User: How can a small protein grip a site that mixes exposed strand backbone, charged loops and greasy side chains? The target is a DUF3305 domain-containing protein from Corynebacterium, and the binder is an 89-residue minibinder.

Target: MTFRIVAGPVLLSGVRACNRAGSNPDKVAYMEPMEVNAGRFYCRPLRHDSRVDDAPVTSRILGLANQDAVAKFLISSTADWESDTAYRFAVAEQTNVEMLALLTVTAVGEDSVTVEVLADDDLDRVLPNDDKVLQKVTLGDGVKAAKEAVHRWVEGFLGKKVVA

Starting binder: MSEETRETREKMRELAEKLEEEIERRGIDPRYVPEPGLFYSPETKSRYVIIRLFELDEEGRIKKLLGSLQYFGPIDVEKIKEKVKEFLQ

Expert: It has to replace the water around polar groups with suitable partners while covering nonpolar surface. All structures and binding outcomes here come from computational prediction, not measurement. Each trial is compared with the parent sequence, the best design up to that point.

User: Do Glu35Asp, Pro36Gln and Arg61His together make a better binder?

Expert: No, a far poorer one is predicted. On the binder's first strand, Asp35 keeps the salt bridge to target Arg47 but loses the one to target Arg51. In a binder loop, His61 gives up arginine's hydrogen bonds to the backbone of target Asp49 and Ser50 and its salt bridge to target Asp53. Position 36 makes no lasting contact either way. Shorter reach may be the problem, but no substitution is isolated.

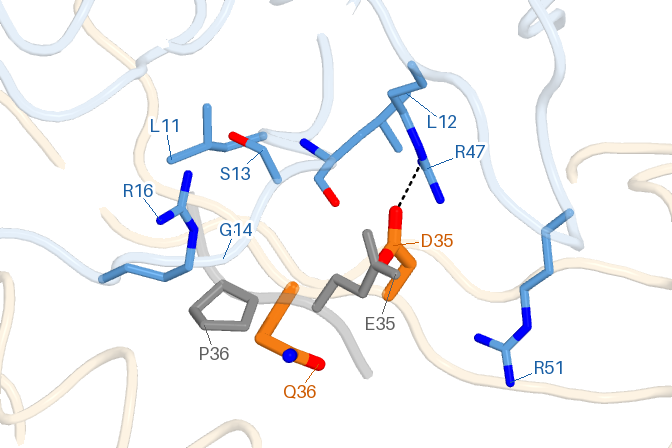
Glu35Asp and Pro36Gln with target Arg47 and Arg51, showing old side chains in gray, new ones in orange and target residues in blue. Only one of the repeated predictions is pictured each time, with dashes for its possible hydrogen bonds; the description keeps to bonds found in a majority of the models.

User: Could Arg52Ile give a tighter hold?

Expert: No, the modelled hold is much looser. From the binder's second strand, Arg52 lies against target Val10, Leu11 and Tyr42 and hydrogen-bonds to the Leu11 backbone. Isoleucine only grazes target Pro9, probably lacking the necessary length and polar tip.

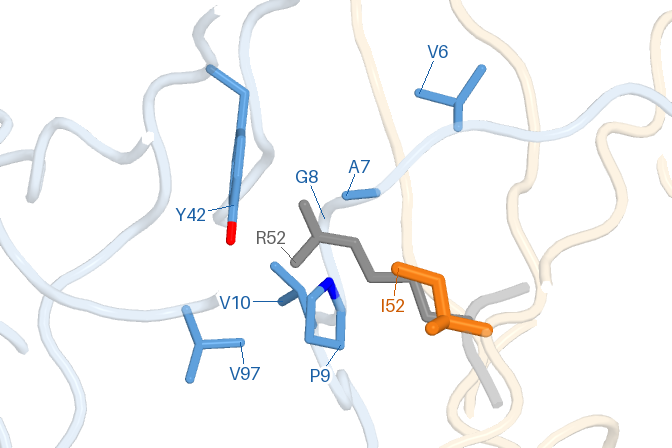
Arg52Ile with target Pro9, Val10 and Tyr42.

User: Does Met1Val enhance affinity?

Expert: No, predicted affinity is comparable. The binder's first residue trades target Tyr30 and Met31 for Ala29, suggesting that this end of the chain is adaptable.

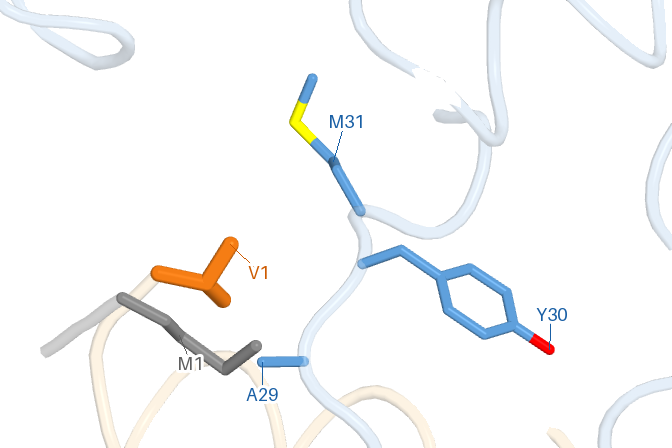
Met1Val with target Ala29, Tyr30 and Met31.

User: Is the binder better with Glu20Asp, Arg47Phe and Leu56Met?

Expert: No, it is predicted to be far poorer. On the binder's second strand, Phe47 still meets target Met34 and Phe157, and Met56 still meets target Arg51, which Asp20 in the first helix now brushes. The binder settles differently, and its Tyr40 loses a backbone hydrogen bond to target Asn37. The contacts don't reveal which substitution is responsible.

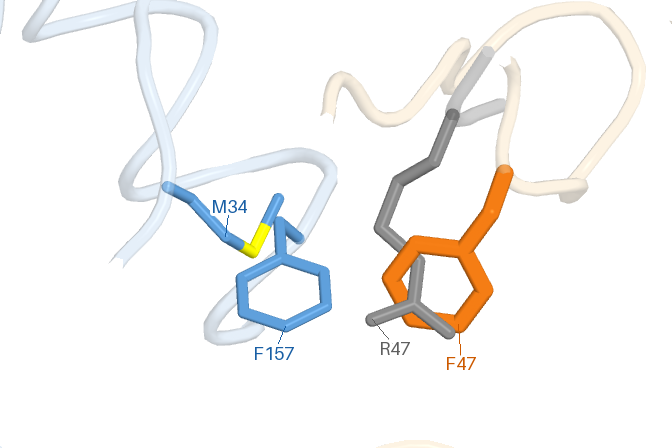
Arg47Phe with target Met34 and Phe157, the old binder overlaid on the new pose.

User: Could Leu69Ile tighten the hold?

Expert: No, the computed hold stays similar. This residue on the binder's third strand loses touch with target Phe3, so that hydrophobic contact appears dispensable.

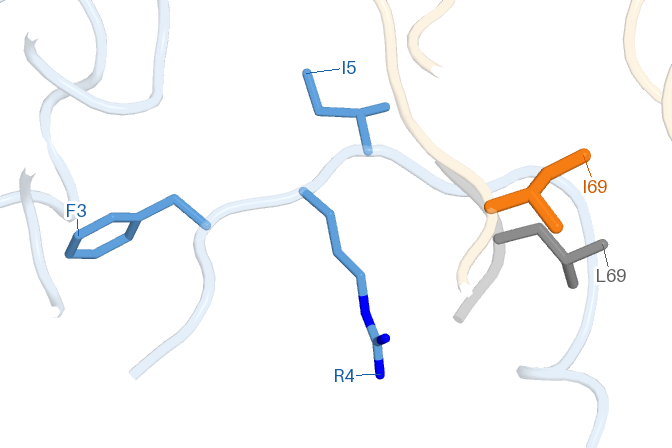
Leu69Ile with target Phe3, Arg4 and Ile5.

User: Do Glu20Gln, Glu35Met and Arg52Leu enhance affinity?

Expert: No, predicted affinity is greatly diminished. No reliable bound arrangement emerges, so the new contacts are unknown. Binder Glu20 has no lasting contact to lose, but methionine cannot form Glu35's salt bridges, and leucine lacks Arg52's hydrogen-bonding tip. Either loss could contribute.

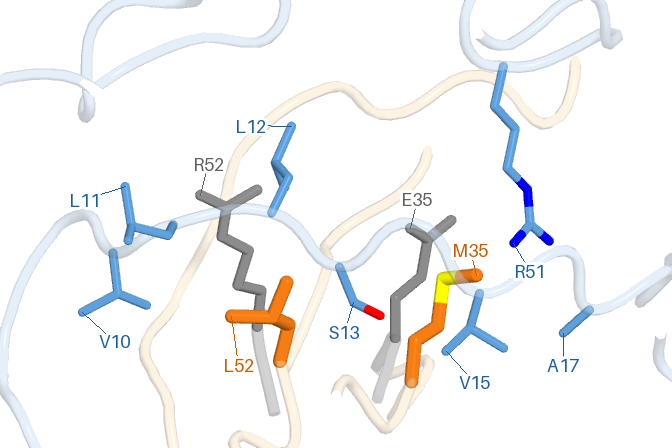
Arg52Leu and Glu35Met with target Val10, Leu11 and Arg51.

User: Does Glu35Leu alone make a better binder?

Expert: No, the prediction is far poorer. The salt bridges to target Arg47 and Arg51 vanish, leaving only glancing contact with target Arg47 and Val52. A greasy side chain cannot compensate those positive charges, which suggests that the binder's carboxylate matters.

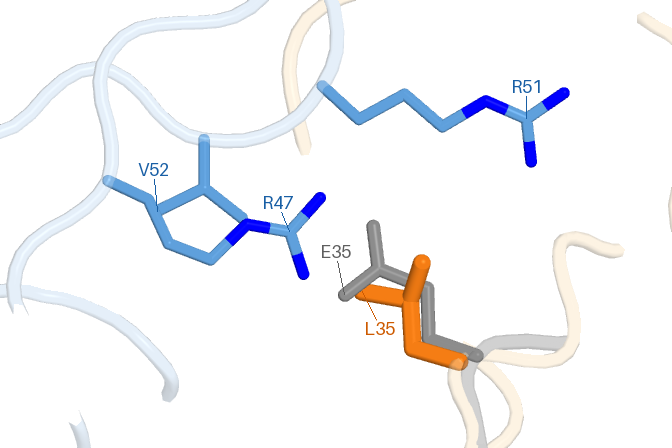
Glu35Leu with target Arg47, Arg51 and Val52, the old binder overlaid on the new pose.

User: Could Phe39Trp, Arg47Lys and Phe72Pro give a tighter hold?

Expert: No, a similar hold is expected. On the binder's first strand, Trp39 keeps only target Asn37 from phenylalanine's broad patch. Binder Lys47 just skims target Met34 and Phe157, while Pro72, in a loop and lacking a backbone NH, loses the hydrogen bond to target Thr2. A new salt bridge from binder Arg9 to target Glu32 may offset these losses.

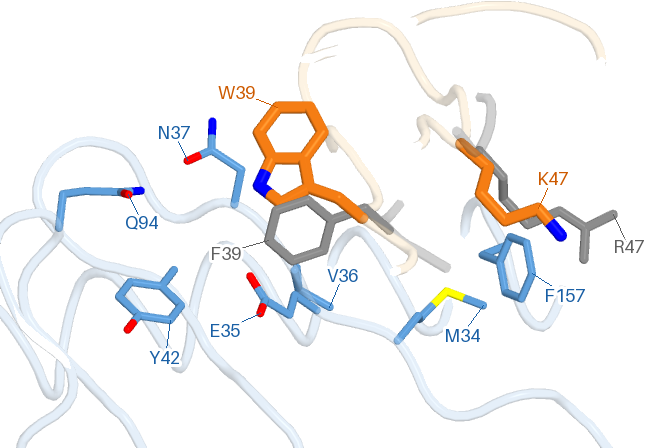
Phe39Trp and Arg47Lys with target Met34, Asn37 and Phe157.

User: Does Phe54Trp enhance affinity?

Expert: Yes, predicted affinity is enhanced. On the binder's second strand, phenylalanine touches target Val97, whereas tryptophan covers Asn96 as well. The binder repositions, and its Leu65 gains a backbone hydrogen bond to target Thr95, although the bond from its Pro42 to target Arg152 disappears. The larger ring probably fits this target loop more fully. Trp54 joins the parent sequence.

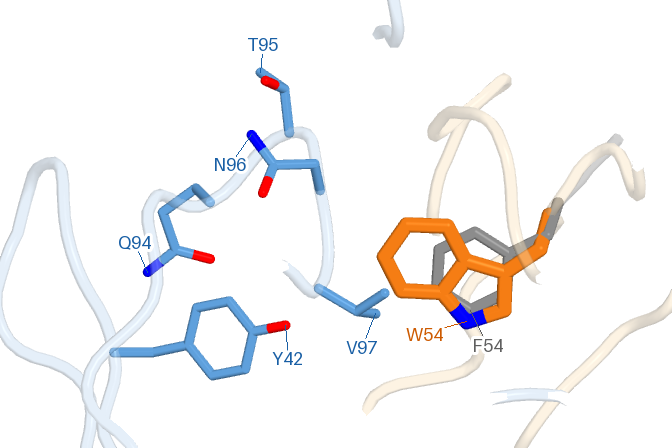
Phe54Trp with target Thr95, Asn96 and Val97, the old binder overlaid on the new pose.

User: Is the binder better with Arg13Tyr, Pro30Asp and Ser68Met?

Expert: No, the two are predicted to be on par. Tyr13 in the binder's first helix gains contact with target Val15, and loop position 30 stays clear. On the third strand, Met68 rests against target Val6, replacing serine's backbone hydrogen bond. Gains and losses may cancel.

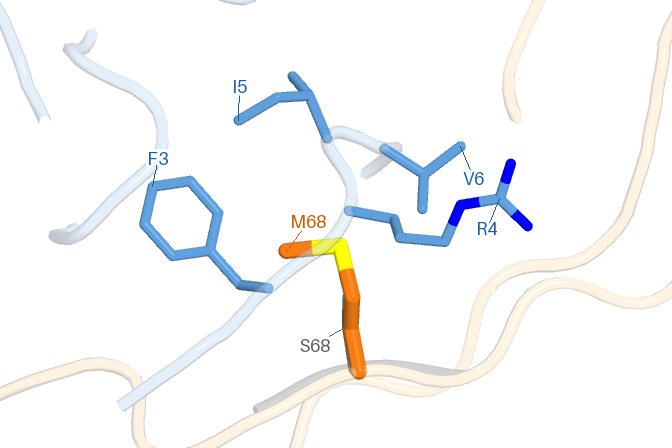
Ser68Met with target Ile5 and Val6, the old binder overlaid on the new pose.

User: Could Glu7Arg tighten the hold?

Expert: No, the modelled hold stays similar. Neither side chain reaches the target consistently from the binder's first helix, which probably explains why reversing the charge does little.

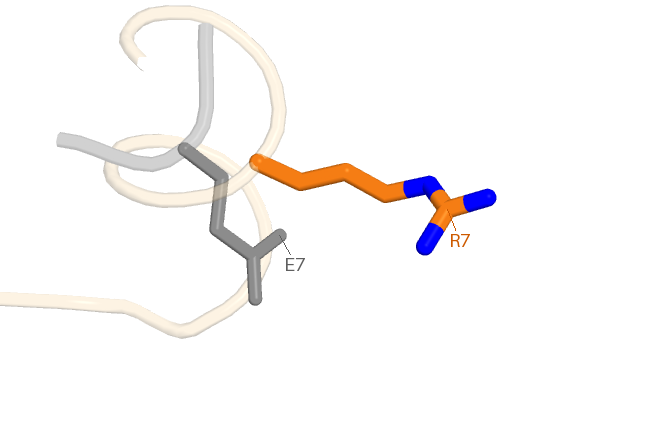
Glu7Arg with no target residue close enough to draw, the old binder overlaid on the new pose.

User: Does Glu59Lys enhance affinity?

Expert: No, computed affinity is comparable. This binder loop position has no regular partner on the target with either charge.

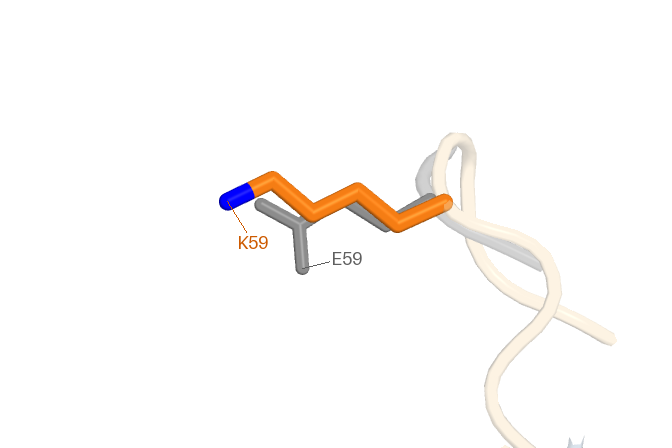
Glu59Lys with no target residue close enough to draw, the old binder overlaid on the new pose.

User: Do Ile23Ala, Ile50Lys and Arg61Lys make a better binder?

Expert: Yes, a better one is predicted. On the binder's second strand, Ile50 has no lasting contact in the parent sequence, whereas lysine hydrogen-bonds to target Gln94. Binder Lys61 keeps the hydrogen bonds to the backbone of target Asp49 and Ser50, but not the salt bridge to Asp53. Position 23, in the first helix, stays away from the target. The new polar contact is a plausible cause, though none of these substitutions is tested alone. All three enter the parent sequence.

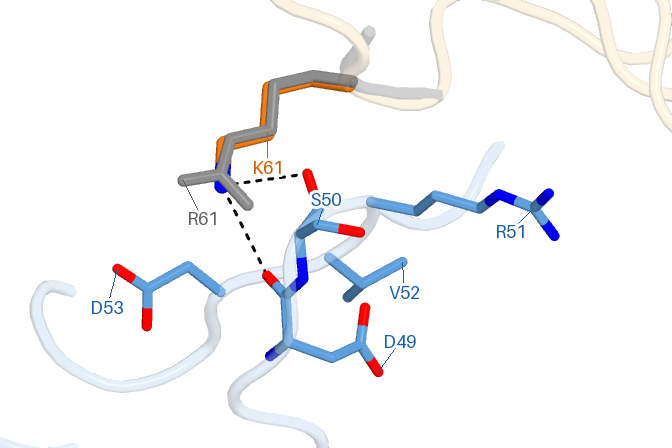
Arg61Lys with target Asp49, Ser50, Arg51 and Asp53, the old binder overlaid on the new pose.

User: Could Ile62Val give a tighter hold?

Expert: No, the expected hold is similar. In this binder loop, the smaller valine preserves the backbone hydrogen bond to target Arg51 and the contacts with target Arg51, Val52 and Val97. Binder Glu35 loses its bridge to target Arg51, so that bridge alone seems expendable.

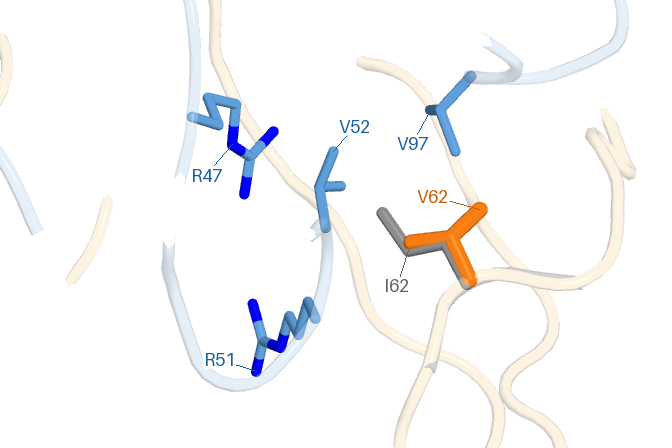
Ile62Val with target Arg51, Val52 and Val97.

User: Does Glu7Arg enhance affinity in the current parent sequence?

Expert: No, predicted affinity is comparable. The position still has no lasting contact. Along the same helix, binder Thr5 gains target Tyr30 while binder Arg9 loses its salt bridge to target Glu32.

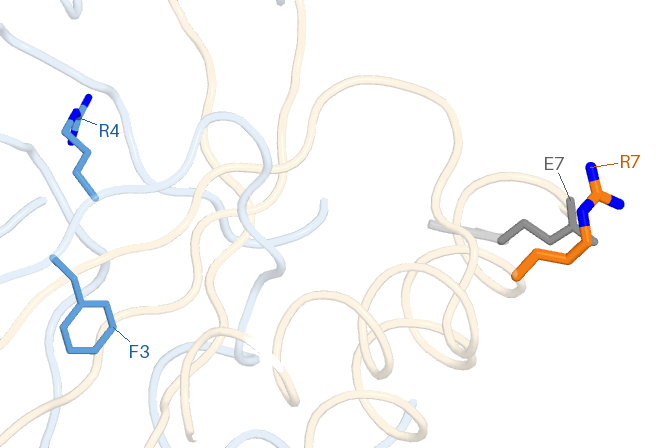
Glu7Arg with target Phe3 and Arg4.

User: Is the Arg47Gln version a better binder?

Expert: No, it is modelled as on par. Glutamine keeps contact with target Phe157 but lets go of target Met34. A positive charge therefore seems unnecessary at this binder position.

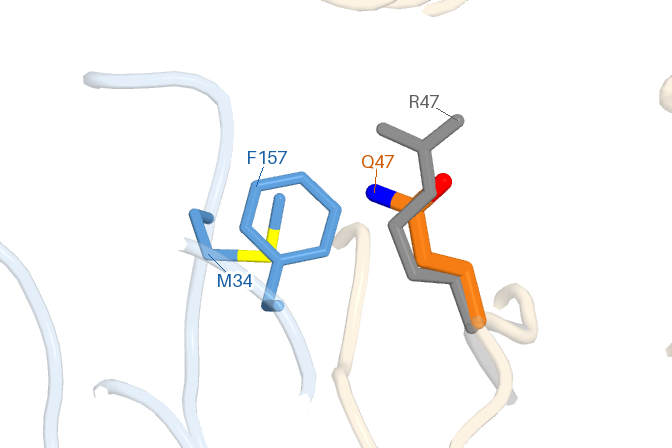
Arg47Gln with target Met34 and Phe157, the old binder overlaid on the new pose.

User: Could Ser2Arg, Glu35Gln and Tyr40Val tighten the hold?

Expert: No, the predicted hold is looser. Neutral Gln35 only brushes target Arg47 and Arg51, forming no salt bridges. On the same binder strand, Val40 keeps tyrosine's backbone hydrogen bonds and its contacts with target Trp153 and Phe157, adding target Met34 and Val36. Position 2, near the binder's start, stays out of contact. The lost charge is the likeliest cause, given Glu35Leu, but it is not isolated here.

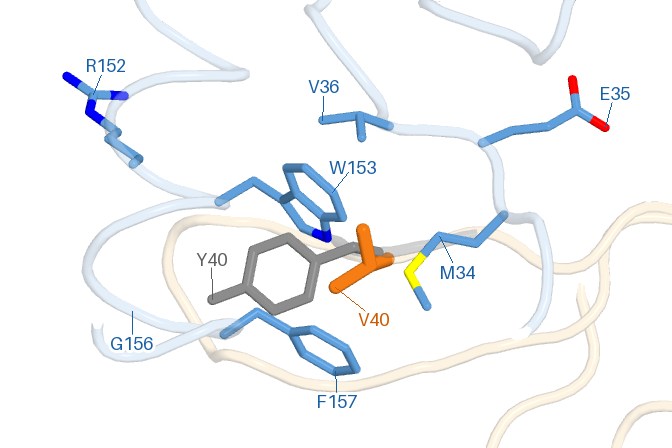
Tyr40Val with target Met34, Val36, Trp153 and Phe157.

User: Which design is best overall, and what does this target want?

Expert: The best carries Ile23Ala, Ile50Lys, Phe54Trp and Arg61Lys. It is predicted to bind better than the starting design, with a confidently modelled interface.

Final binder: MSEETRETREKMRELAEKLEEEAERRGIDPRYVPEPGLFYSPETKSRYVKIRLWELDEEGKIKKLLGSLQYFGPIDVEKIKEKVKEFLQ

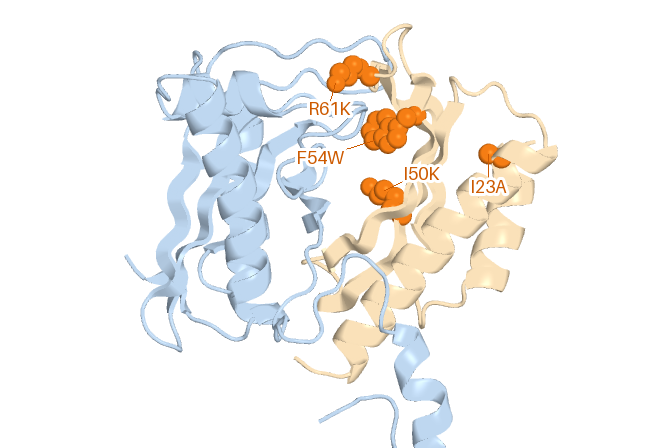
The whole final complex, with the target in pale blue, the binder in pale orange and side chains that differ from the start as orange spheres.

The predictions favor a binder whose Leu38 and Tyr40 pair backbone to backbone with the target strand at Glu35 and Asn37, with Tyr40 also resting against target Trp153 and Phe157. They favor glutamate at binder position 35, facing target Arg47 and Arg51, and arginine at binder position 52, which in the final design forms a salt bridge with the target's own Glu35.

At the target loop from Gln94 to Val97, they favor a large aromatic, tryptophan, at binder position 54. Long hydrogen-bond donors appear to suit binder positions 50 and 61, though those lysines arrive together. Either isoleucine or valine serves at binder position 62.

They disfavor short or greasy replacements at binder positions 35 and 52, where every trial carrying one fares worse. Reversing charges away from the interface, as at binder positions 7 and 59, brings no predicted gain.